Client: How can a binder cover a greasy patch of aromatic and aliphatic side chains while satisfying the polar groups mixed in with them? That is the problem posed by this site on a SprT-like domain-containing protein from Parachlamydiales.

Target sequence: MTFGLFHDPLKLIKINRMLDSNYFPYYFVSFVVYHEMLHYVCPTYVDEKGQKHIHSKAFKEKEKQFKHYKMAQQWIKDNQNYLFNSSYSCI

Starting nanobody: DVQLQASGGGSVQAGGSLRLSCVASQNISSYSNVGWYRQVPGSQRERVALILFGIPLYAGSVEGRFTISRDNAKNSIYLQMNNLKPEDSAVYYCRADDYRPYWGQGTQVTVSS

Consultant: All structures and binding effects here are computed, not measured. Numbering runs sequentially along each chain, without an antibody scheme. Initially, the binder's CDR2 lies against target helices, with its F53 among target F3, F31, V32, H35 and I76.

Client: What does S32T+F53A do to the binder?

Consultant: It brings a large predicted loss, with no reliable pose. In CDR1, S32 has no steady contact to lose, whereas alanine strips the ring from F53. The missing ring is the likelier cause, though this pair cannot establish that.

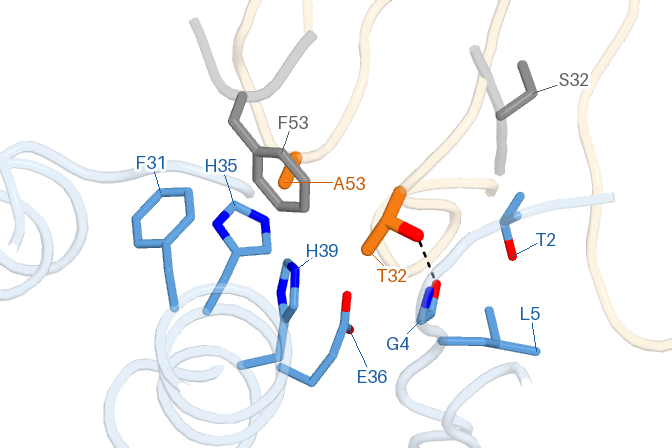
S32T+F53A near target F31, H35 and H39, with old side chains gray, new ones orange and target residues blue. Here and below, any dashes link polar atoms that lie close in one sampled model; the text follows the consensus of the predictions, so the two can differ.

Client: And S29Q?

Consultant: Predicted affinity increases. This CDR1 serine only grazes target I54 and H55, while the longer glutamine hydrogen-bonds to target K60. The pose shifts: binder Q26 and N27 gain hydrogen bonds, although N27 leaves target I54. Added reach plausibly helps, and this mutant becomes the working design.

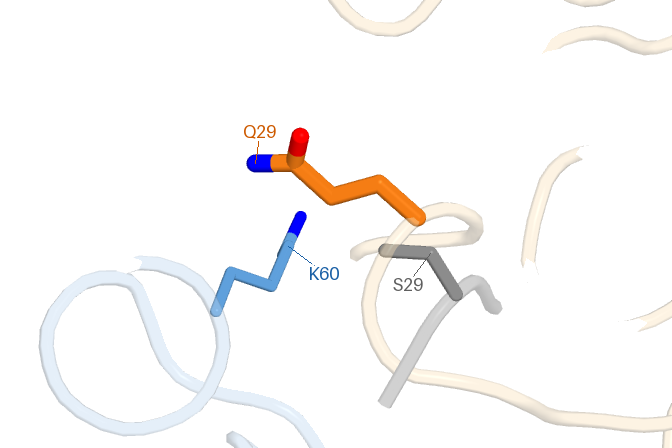
S29Q beside target K60, with the old binder laid onto the new pose.

Client: What about Q29S+F53L+I55L?

Consultant: That mutant is predicted to bind far more weakly and cannot be placed with confidence. It removes the glutamine that reaches target K60, replaces the ring against target F31 and H35, and reshapes the side chain on target Q73, I76 and K77. Any of these could contribute.

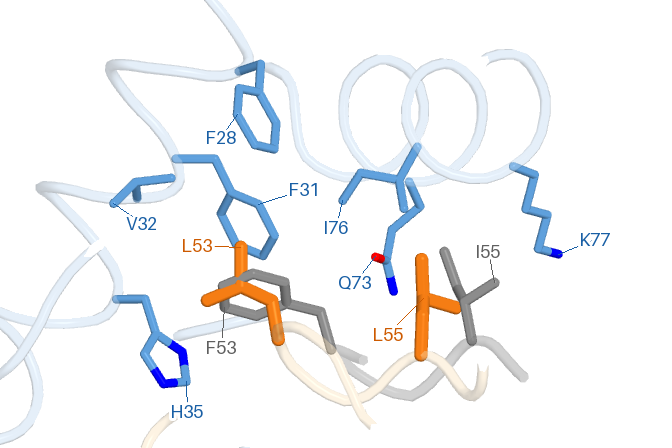
F53L+I55L among target F31, H35, I76 and K77.

Client: How does L50Y+Y58F+A59F fare?

Consultant: Predicted affinity falls steeply, and no convincing pose emerges. Binder L50 and A59 both rest on target F84, so two added rings may crowd it. Binder Y58 bonds to target Q80 through its backbone, which phenylalanine could in principle preserve.

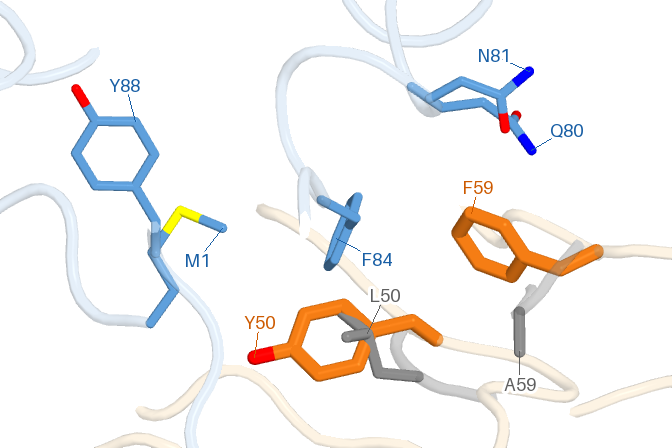
L50Y+A59F near target Q80, F84 and Y88.

Client: And A59F+Y99L?

Consultant: The predicted loss is again large, with the pose uncertain. A59F recurs, fitting the idea of crowding at target F84, but the CDR3 tyrosine lying against target I91 also changes.

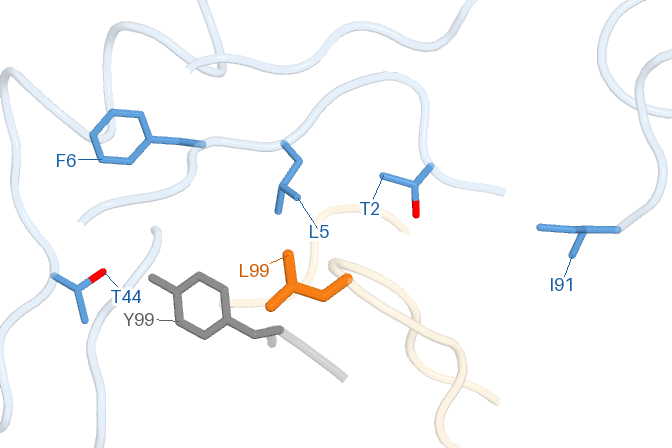
Y99L near target L5, F6 and I91.

Client: What happens with N27Q+Q29E+D98Y?

Consultant: It is predicted to impair binding. In a shifted pose, binder Q27 bonds to target H53, but E29 lacks the bond to target K60, and Y98 trades a salt bridge with target K52 for a glancing touch on target L5. The lost polar pairings seem to outweigh the new contacts.

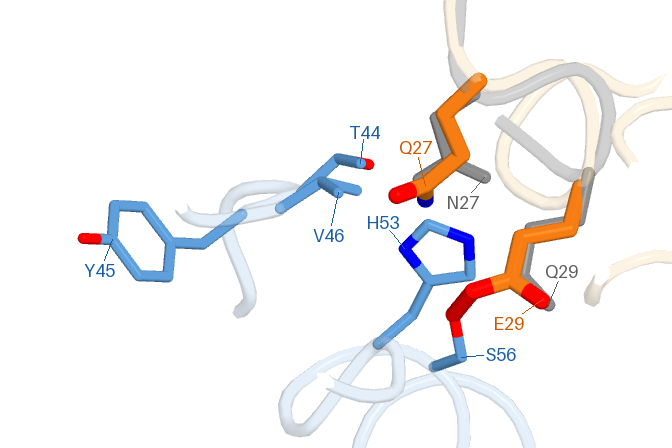
N27Q+Q29E near target H53 and S56, with the old binder laid onto the new pose.

Client: How about N33Y+L52V+Y99F?

Consultant: Predicted affinity decreases. Binder Y33 reaches target T2, F3 and G4 where asparagine makes little contact, V52 keeps target F3, and residue 99 moves from target I91 to F6 and H7. Binder Q26 and S30 lose contacts, which may offset the added packing.

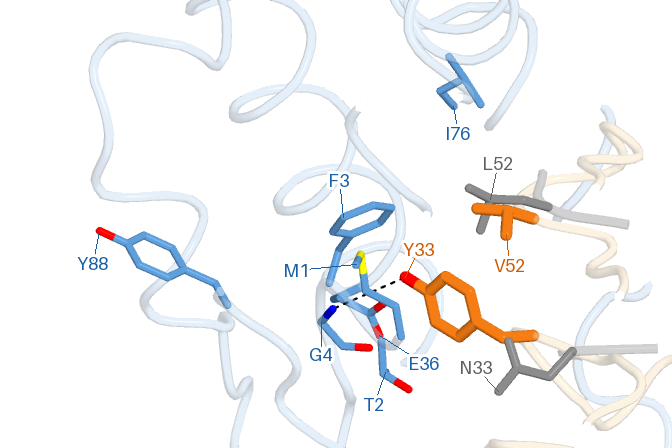
N33Y+L52V near target T2, F3 and G4.

Client: What of Y31E+F53V?

Consultant: It gives a large predicted loss and no dependable pose. Binder Y31 lies against target I54, a nonpolar partner probably ill suited to glutamate, and valine offers much less surface than binder F53. Their effects cannot be separated.

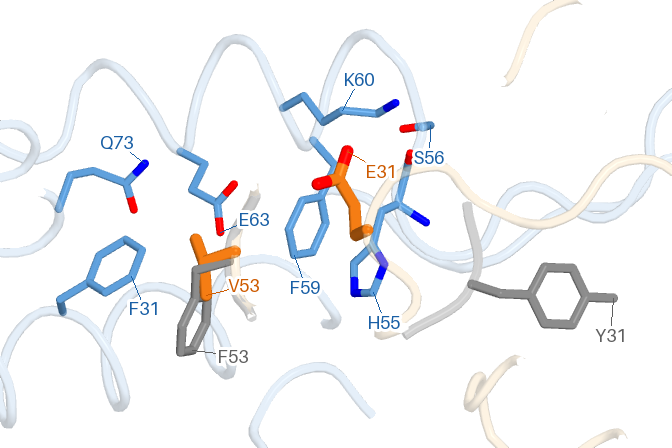
Y31E+F53V laid onto the earlier design's pose, near target F31, F59 and K60.

Client: And S32T alone?

Consultant: Predicted affinity is about unchanged, so serine stays. Its hydrogen bond to the backbone of target C90 gives way to threonine packing against target H35 as the pose shifts. That tolerance points to F53A in the first mutant, although the background differs.

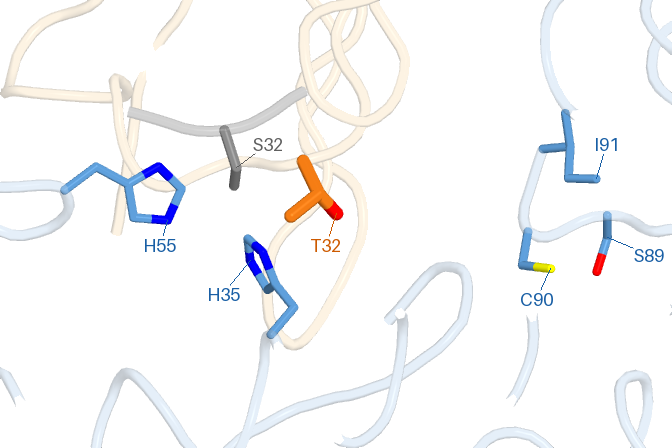
S32T beside target H35 and C90.

Client: What does N33L+F53L do?

Consultant: It is predicted to impair binding severely, leaving no trustworthy pose. Binder N33 only brushes the target, while F53 nestles against target F31, H35, I76 and C90. Leucine is greasy too, so hydrophobicity alone may not suffice at 53, though N33L could share the blame.

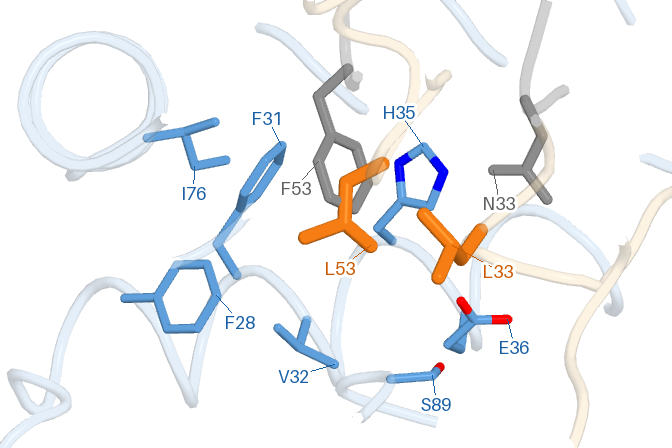
N33L+F53L near target F31, H35, I76 and S89.

Client: And F53Y+I55L?

Consultant: This mutant is predicted to bind more tightly and becomes the working design. With the pose shifted, the ring keeps target F31 and H35 and exchanges I76 and C90 for F3. Binder L55 retains target Q73 and I76, while binder S32 and N33 gain hydrogen bonds to target H35 and T2. Tyrosine preserves a flat face that probably suits its aromatic neighbours, but neither substitution earns separate credit.

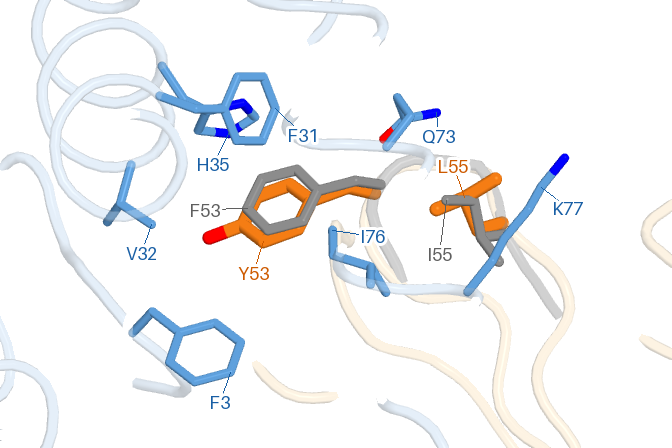
F53Y+I55L among target F3, F31, H35, Q73 and I76.

Client: How does L50Y+A59M compare?

Consultant: It is predicted to bind more weakly. Both positions touch target F84 before and after, so local contacts do not explain it. Farther away, binder S30 gains contacts while S32 and N33 lose their hydrogen bonds.

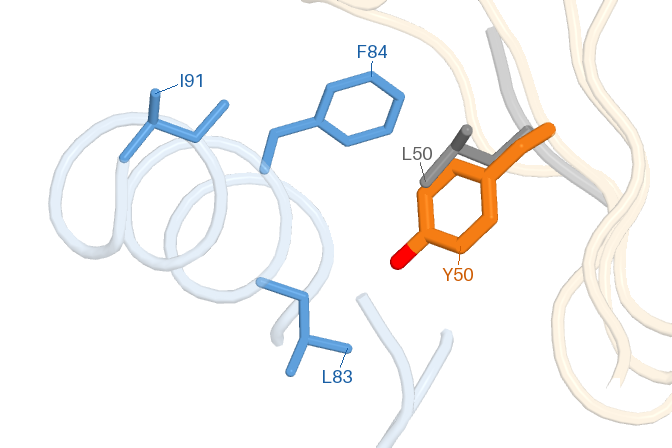
L50Y near target L83, F84 and I91.

Client: What about L50R+L52S+L57A?

Consultant: Predicted affinity drops sharply, and the binder finds no settled position. The three leucines cover target F3, I76, Q80 and F84. Charged, polar and shortened replacements probably dismantle that largely nonpolar packing.

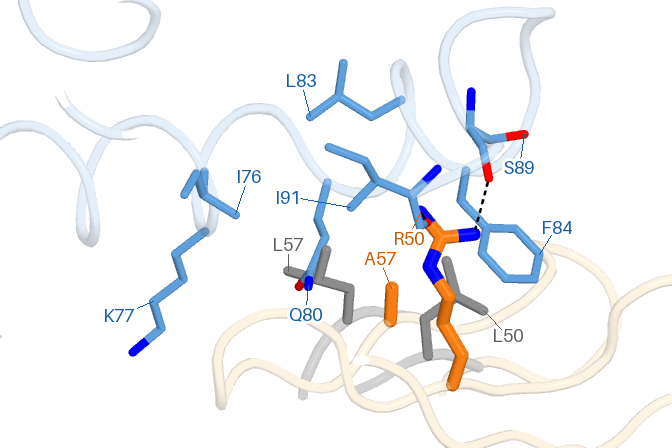
L50R+L57A near target I76, Q80 and F84.

Client: And S32L+L55N+Y99I?

Consultant: The result is a predicted loss. Binder N55 still packs and adds a bond to target Q73. However, L32 touches target H55 instead of bonding to H35, and I99 loses the tyrosine's packing on target L5 and backbone bond to target M1. Those losses may dominate.

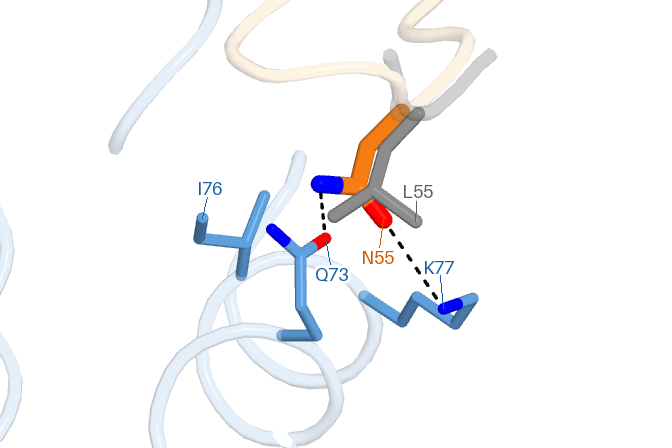
L55N beside target Q73, I76 and K77.

Client: What comes of R95W+D97F in CDR3?

Consultant: It is predicted to bind much more weakly. Binder D97 hydrogen-bonds to target M1 and T2, whereas phenylalanine merely leans on T2. Residue 95 makes only faint contact either way, but framework R47 loses bonds to target Y88 and I91. The rings apparently cannot replace these polar links.

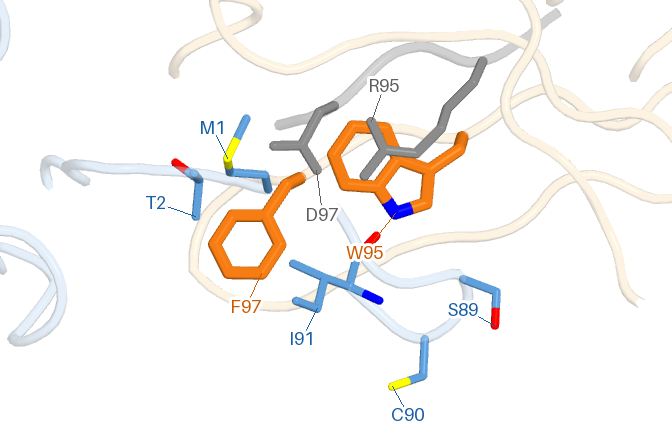
R95W+D97F near target M1, T2, C90 and I91.

Client: How does S32Q+Y53M turn out?

Consultant: Predicted affinity decreases greatly, and the binder's placement becomes unreliable. Glutamine replaces the short serine that bonds to target H35, and methionine replaces the ring lying against target F3, F31 and H35. A flexible chain probably fills that space less well than a rigid, flat face. This fits the earlier mutants lacking a ring at binder position 53, although S32Q may contribute.

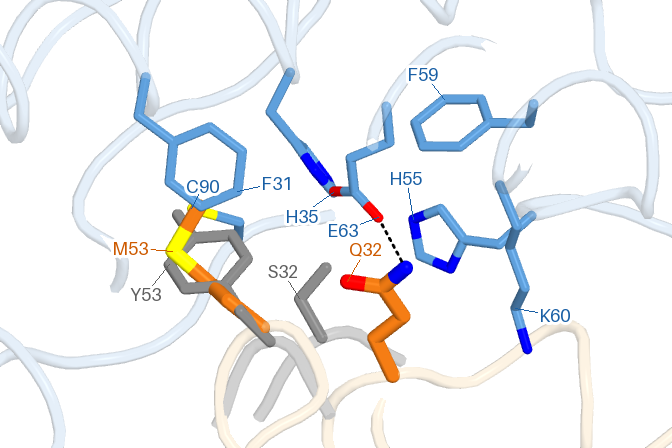
S32Q+Y53M near target F31, H35, H55 and F59.

Client: And A59M alone?

Consultant: No real change in binding is predicted, so the working design stays as it is. Methionine meets target F84 as alanine does. This suggests that L50Y is behind the predicted loss from L50Y+A59M.

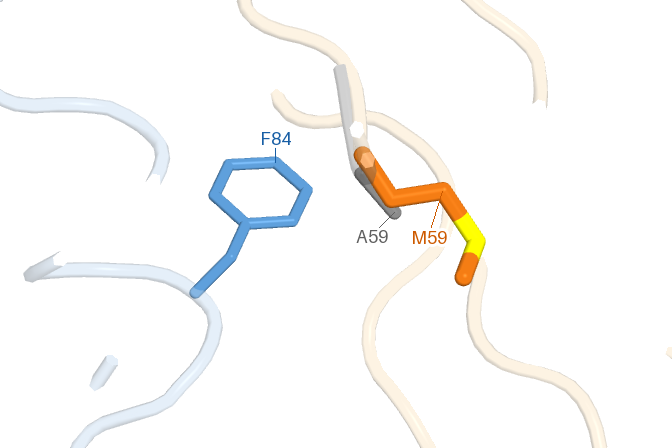
A59M beside target F84.

Client: What about N27S+S30L+A59M?

Consultant: It is predicted to improve binding, and all three substitutions enter the working design. Binder S30 rests only on target I54, whereas leucine extends to target S56 and F59 as well. Next door, binder Q29 gains packing and a hydrogen bond with target S56. In exchange, binder S27 lacks the asparagine's bond to the backbone of target K52, and binder S32 loses its bond to target H35. Since A59M alone changes little, the CDR1 pair is the likelier source of the gain, plausibly because leucine covers more nonpolar surface, but no mutant separates the two.

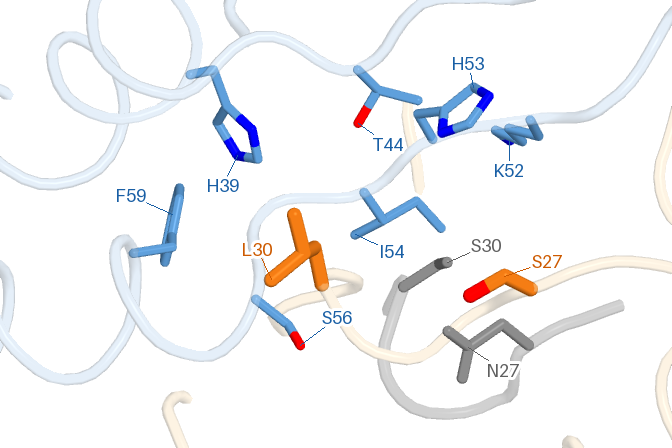
N27S+S30L near target K52, I54, S56 and F59.

Client: And L30V+L50E+R95T?

Consultant: A large predicted loss follows, without a credible pose. Valine has less reach than the leucine spanning target I54, S56 and F59, and glutamate puts a charge where leucine meets target F84. Threonine is probably too short to replace the bonds that binder R95 now makes to the backbone of target S89 and C90. Each could matter.

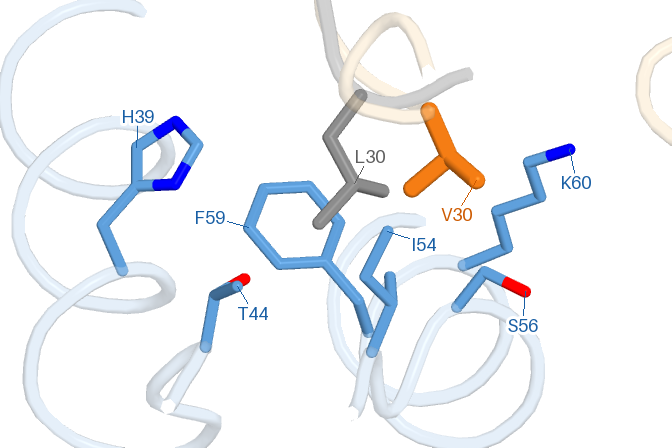
L30V laid onto the earlier design's pose, near target I54, S56 and F59.

Client: Which design comes out best overall?

Consultant: The one carrying N27S+S29Q+S30L+F53Y+I55L+A59M. It is predicted to bind far more tightly than the starting nanobody, and its interface is modelled with confidence.

Final nanobody: DVQLQASGGGSVQAGGSLRLSCVASQSIQLYSNVGWYRQVPGSQRERVALILYGLPLYMGSVEGRFTISRDNAKNSIYLQMNNLKPEDSAVYYCRADDYRPYWGQGTQVTVSS

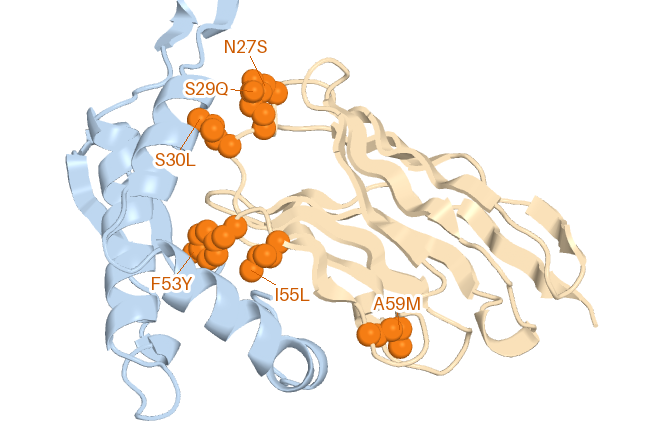
The whole final complex, with the target pale blue, the binder pale orange and the side chains that differ from the start as orange spheres.

Client: So what does this target want from a binder?

Consultant: The predictions favor an aromatic ring at binder position 53, set against target F3, F31, H35 and I76. Every mutant with alanine, valine, leucine or methionine there shows a large predicted loss, though each carries other substitutions too. Around the ring, they favor aliphatic side chains at 50, 52, 55 and 57, covering target F3 and the helical surface from Q73 to F84. Binder position 59 accepts alanine or methionine. In CDR1, the preferred combination has glutamine at 29 for hydrogen bonding and leucine at 30 against target I54 and F59.

The target's chain ends appear to suit polar partners. Binder D97 bonds to target M1 and T2, with binder Y99 alongside on target L5, while binder Y37, R47 and R95 bond to backbone groups near the target's C terminus. The predictions argue against trading those links for greasy bulk, and against rings at binder 50 or 59 or a charge at 50, beside target F84. These cautions rest on combined substitutions, so they are less certain for any single position.